The starting design is an antibody Fv that sits against a largely helical, acidic face of its target, the quinol monooxygenase YgiN from Microbacteriaceae.

Starting design: VH: QVQLQESGPGLVKPSETLSLTCTVSGFSVSYRIWHWVRQAPGKGLEWLGVIGSKGKTHYNTPFTSRLTISVDTSKNQFSLKLSSVTAADTAVYYCARSRDFVFIHWGQGTLVTVSS VL: EIVLTQSPDFQSVTPKEKVTITCRASQSVESGLHWYQQKPDQSPKLLIKHASTLESGIPSRFSGSGSGTDFTLTINSLEAEDAATYYCQQYYGGPLTFGQGTKLEIK

Target: MAHAAIVEFRLDPARLDEAESVFDEMLETTRAFEGCERLDWFVDRDDPACWTLYEEWSSWEAEQAYRDYRSSEGAVPALGALLAGPPRLVRLESVRR

Numbering is sequential along each chain, with no antibody scheme applied. All structures and binding effects here are computed, and only experiments could confirm them.

At the center, heavy-chain Ser98, Asp100 and Phe101 of CDR-H3 gather around target Glu25. Heavy-chain Arg32 and Arg97 form salt bridges with target Glu28, while CDR-H2 meets target Asp17, Glu20 and Asp24. To one side, light-chain Glu30 and Tyr92 rest on target Pro77. Each trial mutates the best design so far, called the template, and is judged against it.

Trial 1 makes light-chain T53L in CDR-L2, where the threonine only grazes target Glu73. For this variant, the predicted affinity improves. The leucine lies against Glu73, probably helped by its longer reach, and heavy-chain Lys54 now sits near target Arg31. T53L enters the template.

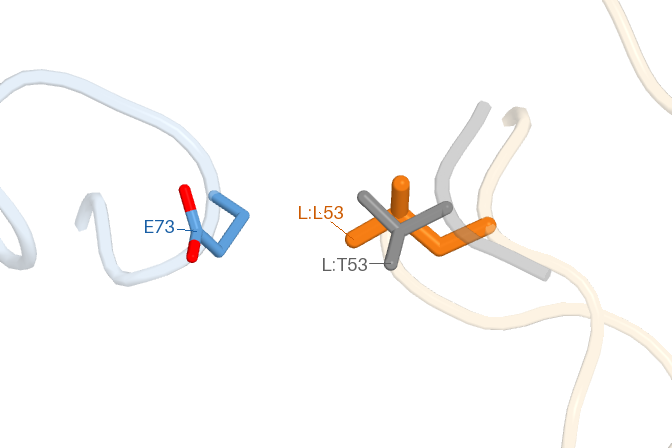
Light-chain T53L beside target Glu73, with the old side chain gray, the new one orange and target residues blue. The close-ups each come from a single predicted structure, whose polar contacts are dashed; the description keeps to bonds found in a majority of the models.

Trial 2 makes heavy-chain K54V in CDR-H2, removing that lysine from beside the like charge of target Arg31. With K54V, the modelled association seems to deteriorate sharply, and no reliable pose emerges. Any relief from repulsion is apparently outweighed, perhaps because a short, branched, nonpolar residue suits this loop and its acidic surroundings poorly.

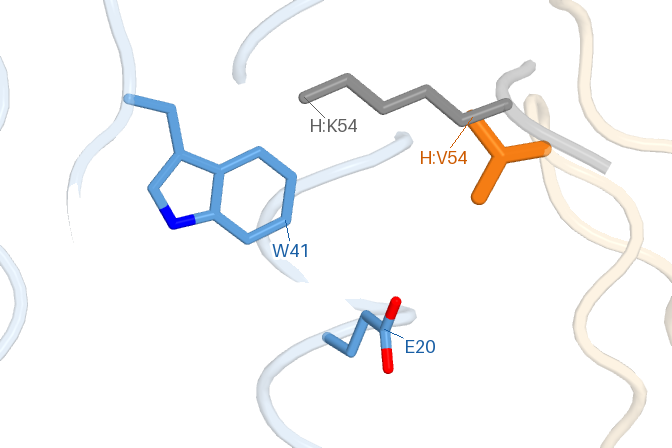
Heavy-chain K54V with target Glu20 and Trp41.

Trial 3 makes heavy-chain F101W. The phenylalanine nestles among target Val22, Glu25, Met26 and Val76, and its backbone hydrogen-bonds to Glu25. F101W makes predicted binding much weaker. The variant cannot be placed with confidence, but the indole may be too large for this mostly nonpolar pocket.

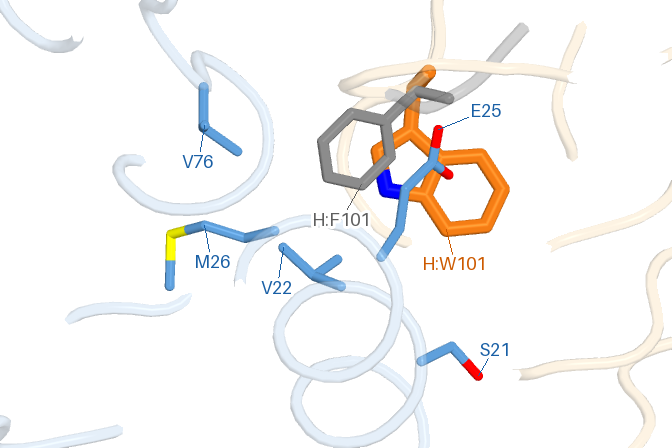
Heavy-chain F101W with target Ser21, Val22, Glu25, Met26 and Val76.

Trial 4 combines heavy-chain F101K, in the same pocket, with light-chain S31M in CDR-L1, where the serine just brushes target Pro77. If both are engineered in, the target is expected to find the binder a far looser partner. No dependable pose results. Burying a charge is a plausible cost, though the two mutations cannot be separated.

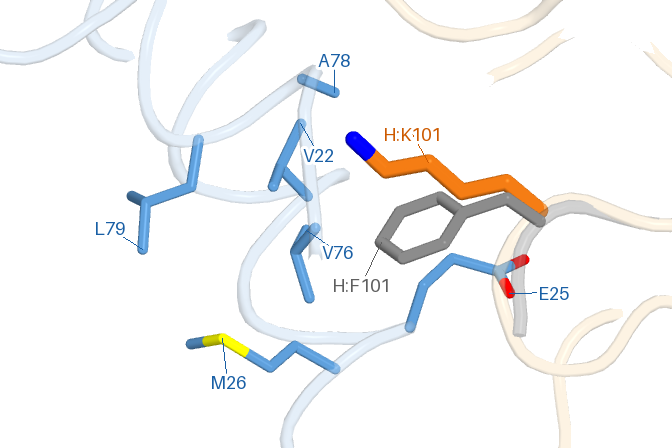
Heavy-chain F101K laid onto the template's pose, with target Val22, Glu25, Met26 and Val76.

Trial 5 pairs heavy-chain F101Y, which adds a hydroxyl to the ring in the pocket, with light-chain E30V, which replaces a CDR-L1 glutamate resting on target Pro77. The computed effect on binding is a large reduction. The pose is uncertain, and either the added polar group or the altered contact at Pro77 could be responsible.

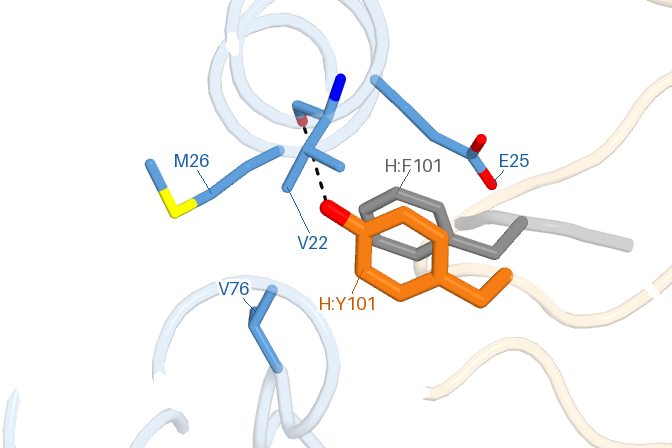
Heavy-chain F101Y with target Val22, Glu25, Met26 and Val76.

Trial 6 makes heavy-chain R99H and D100Y in CDR-H3. The arginine skims target Glu25, Glu28 and Thr29. The aspartate lies against target Thr29 and hydrogen-bonds to it, while its backbone bonds to Glu25. What the pair produces is far weaker predicted binding, with no settled pose. A bulky ring may not fit the aspartate's polar niche, although the histidine could also contribute.

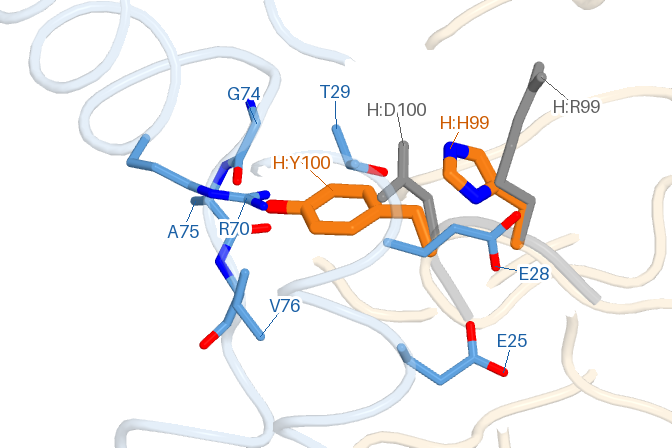
Heavy-chain R99H and D100Y laid onto the template's pose, with target Glu25, Glu28, Thr29 and Arg70.

Trial 7 makes heavy-chain F101S, taking the ring from among target Val22, Met26 and Val76. For this variant, the predicted affinity declines steeply, and its placement is unresolved. A small polar side chain presumably leaves the pocket unfilled.

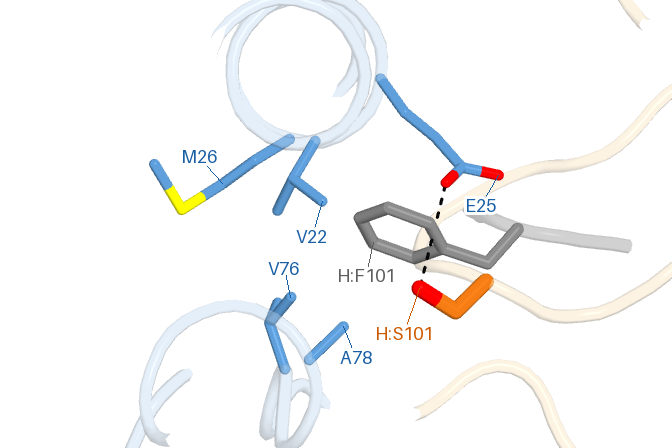
Heavy-chain F101S with target Val22, Glu25, Met26, Val76 and Ala78.

Trial 8 makes light-chain S31Y, at the serine that lightly touches target Pro77. With S31Y, the modelled association seems to deteriorate. There is no trustworthy pose to explain this, though the edge of the site may lack room for a ring. The template still carries only T53L.

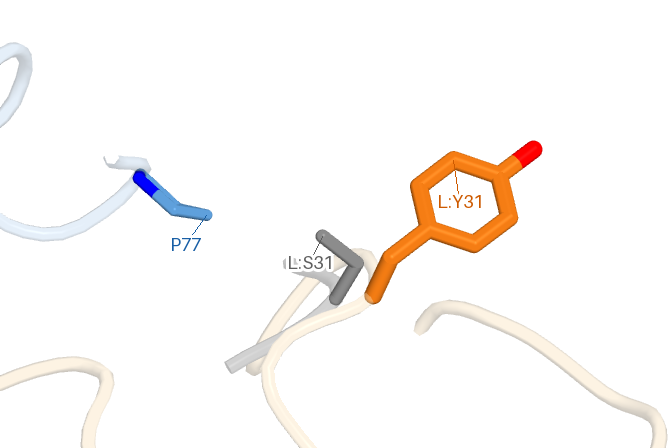
Light-chain S31Y with target Pro77.

Trial 9 makes heavy-chain K54R and R97K. The lysine lies near target Arg31, and the CDR-H3 arginine forms a salt bridge with target Glu28. Together they make predicted binding stronger. Heavy-chain Arg54 forms a salt bridge with target Glu20 and lies against target Trp41, while heavy-chain Lys97 keeps the bridge to Glu28. Light-chain Tyr92 loses contact with target Ala81. Arginine's flat, charged tip suits both a carboxylate and an aromatic ring, which may explain the gain, but neither mutation is tested alone. Both are carried forward.

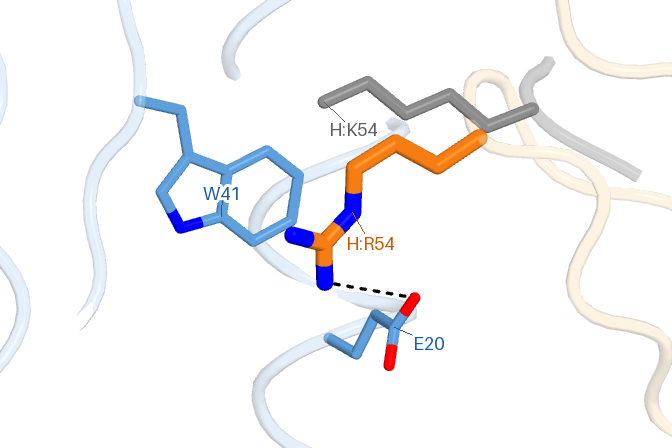
Heavy-chain K54R with target Glu20 and Trp41.

Trial 10 makes heavy-chain D100L. In this template the aspartate hydrogen-bonds to target Thr29 and Tyr69, forms a salt bridge with target Arg70, and holds Glu25 through its backbone. With leucine there, the target is predicted to find the binder a much looser partner. No convincing pose remains, probably because leucine, though similar in shape, can make none of those side-chain bonds.

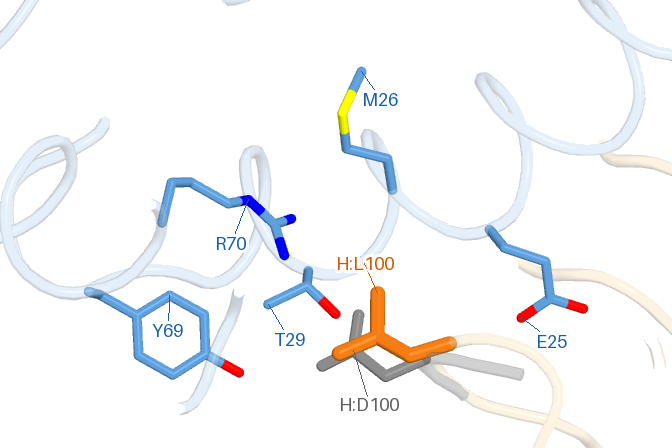
Heavy-chain D100L laid onto the template's pose, with target Glu25, Thr29, Tyr69 and Arg70.

Trial 11 makes heavy-chain Y31G in CDR-H1, where the tyrosine has no consistent contact with the target. The computed effect on binding is an improvement. Glycine makes no steady contact either, so the contacts do not explain the result. Y31G joins the template.

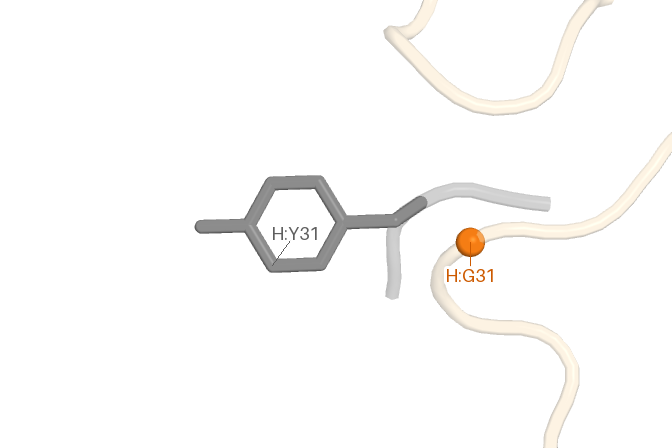
Heavy-chain Y31G, with no target residue close enough to draw.

Trial 12 makes light-chain G94N in CDR-L3, where the glycine scarcely reaches target Glu18. What G94N produces is tighter predicted binding. The asparagine only grazes target Ser21, but heavy-chain Arg32, Asp100 and Phe101 now settle against target Glu28, Tyr69 and Met26, respectively, while heavy-chain His58 stops packing against target Asp17. The benefit may therefore come indirectly, from a small change in seating. G94N is kept.

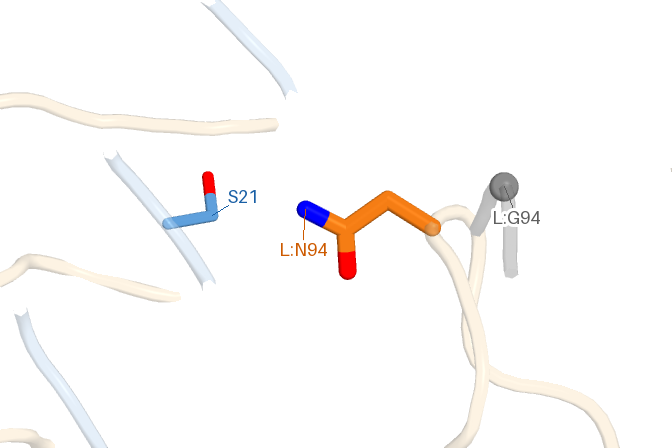
Light-chain G94N with target Ser21, the previous binder laid onto the new pose.

Trial 13 makes heavy-chain R32T in CDR-H1, where the arginine lies along target Glu28 and forms a salt bridge with it. For this variant, the predicted affinity declines. Threonine offers Glu28 a hydrogen bond, which seems a poor substitute for a long, charged side chain. Packing is also lost between heavy-chain Arg54 and target Trp41, and between heavy-chain Asp100 and target Tyr69.

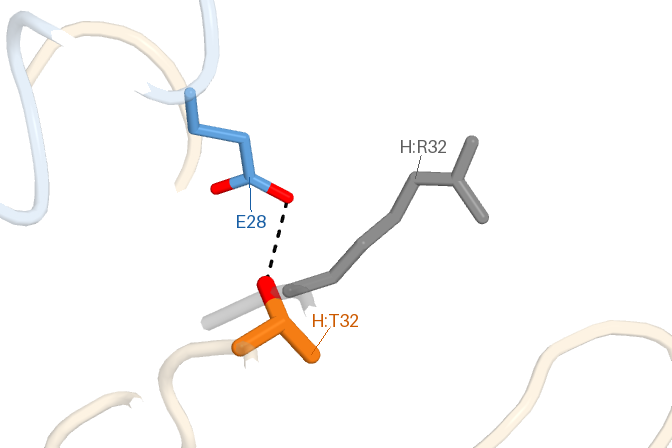
Heavy-chain R32T with target Glu28.

Trial 14 makes heavy-chain S53R in CDR-H2, where the serine hydrogen-bonds to target Asp24 through both backbone and side chain. With S53R, the modelled association seems to deteriorate greatly. Arginine keeps the backbone bond and leans on target Asp24 and Arg31. Losing the hydroxyl's bond and bringing two positive charges together are the likely costs.

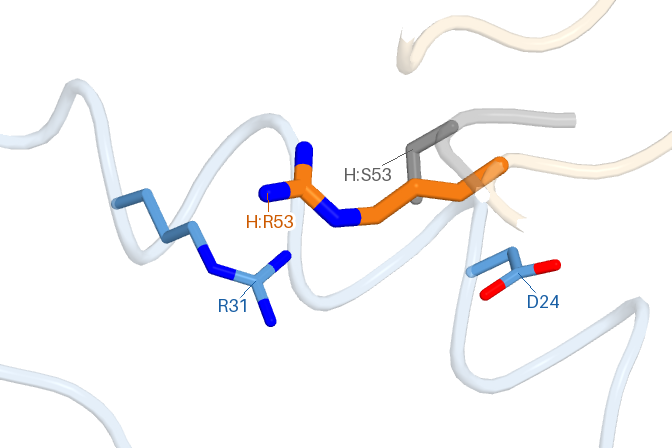
Heavy-chain S53R with target Asp24 and Arg31.

Trial 15 makes light-chain L53T, returning the leucine that rests on target Glu73 to threonine. L53T makes predicted binding little different, although the contact fades to a graze. The advantage seen in trial 1 thus appears to depend on the rest of the design. The template retains the leucine.

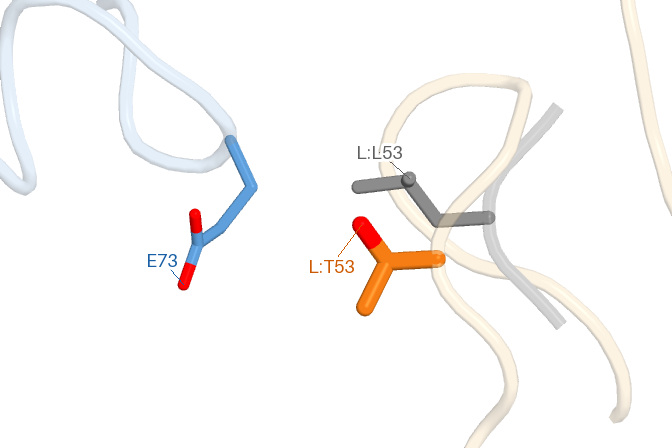
Light-chain L53T with target Glu73.

Trial 16 makes heavy-chain F101Y alone, in the pocket of target Val22, Glu25, Met26 and Val76. If it is engineered in, the target is expected to find the binder a far looser partner. The tyrosine hydrogen-bonds to the backbone of Val22 but no longer packs against Val22 or Met26. Heavy-chain Lys56 gains packing with target Glu20, whereas heavy-chain Arg32 and Asp100 lose theirs with target Glu28 and Tyr69, and light-chain Tyr91 loses its hydrogen bond to Glu25. Accommodating one hydroxyl seems to disturb much of the interface.

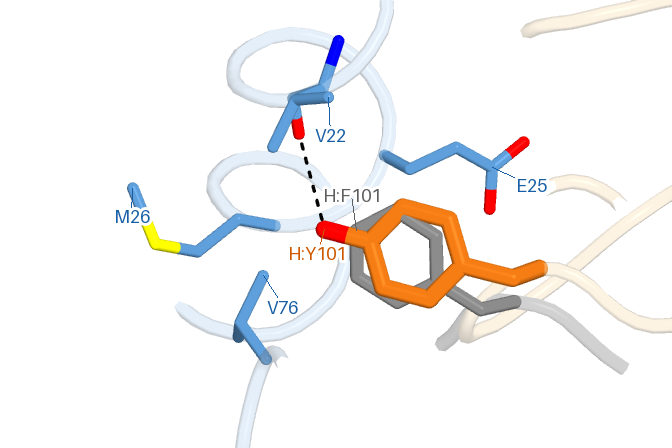
Heavy-chain F101Y with target Val22, Glu25, Met26 and Val76.

Trial 17 combines heavy-chain S53P, at the serine bonded to target Asp24, with light-chain Y91K in CDR-L3, where the tyrosine lies against target Glu25 and hydrogen-bonds to it. The computed effect on binding is a large reduction, with no reliable pose. Proline lacks both a backbone NH and a hydroxyl, and lysine lacks the ring, so either mutation could be at fault.

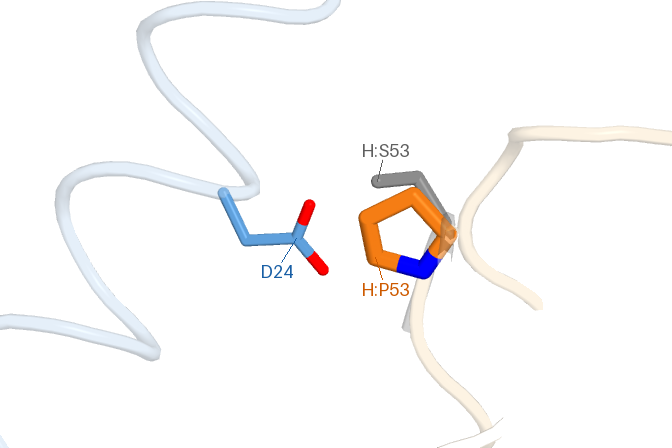
Heavy-chain S53P laid onto the template's pose, with target Asp24.

Trial 18 makes heavy-chain R32K and K56R, at residues that form salt bridges with target Glu28 and Asp17, respectively. What the pair produces is essentially unaltered predicted binding. The new lysine touches Glu28 without a salt bridge, and the new arginine keeps the bridge to Asp17. Preserving long, positive side chains may be enough, though opposing effects could also cancel. Neither mutation is kept.

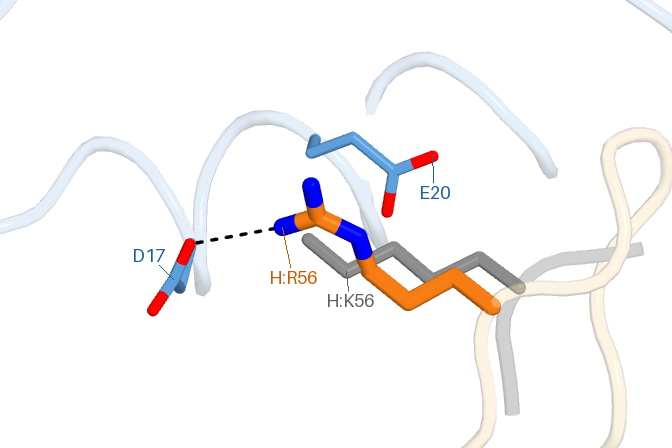
Heavy-chain K56R with target Asp17 and Glu20.

The best design overall is the template from trial 12, carrying heavy-chain Y31G, K54R and R97K with light-chain T53L and G94N. It is predicted to bind far better than the start, and its interface is modelled with confidence.

Final design: VH: QVQLQESGPGLVKPSETLSLTCTVSGFSVSGRIWHWVRQAPGKGLEWLGVIGSRGKTHYNTPFTSRLTISVDTSKNQFSLKLSSVTAADTAVYYCAKSRDFVFIHWGQGTLVTVSS VL: EIVLTQSPDFQSVTPKEKVTITCRASQSVESGLHWYQQKPDQSPKLLIKHASLLESGIPSRFSGSGSGTDFTLTINSLEAEDAATYYCQQYYGNPLTFGQGTKLEIK

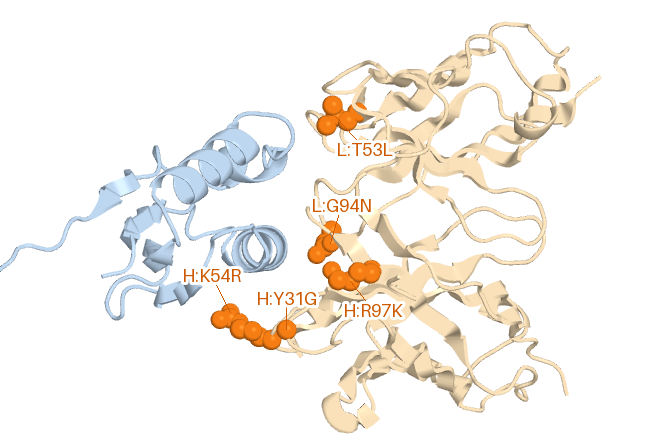
The final complex, with the target pale blue, the binder pale orange and side chains that differ from the start as orange spheres.

The predictions favor a binder anchored by CDR-H3 around target Glu25. Heavy-chain position 101 wants phenylalanine for the pocket of target Val22, Met26 and Val76, and heavy-chain position 100 wants aspartate for target Thr29, Tyr69 and Arg70. Along the acidic helix, long positive side chains are favored at heavy-chain positions 32 and 97 for target Glu28, 56 for target Asp17, and 54 for target Glu20, where arginine also reaches Trp41. Heavy-chain position 53 does best with serine, bonded twice to target Asp24.

At the margins, the predictions favor heavy-chain Gly31 and light-chain Asn94 for less clear reasons, and accept leucine or threonine at light-chain position 53 in the final design. They argue against tyrosine at light-chain position 31 and, on the heavy chain, against resizing or adding polarity to Phe101, making Asp100 hydrophobic, putting short neutral residues at 32 or 54, or placing arginine at 53 beside target Arg31.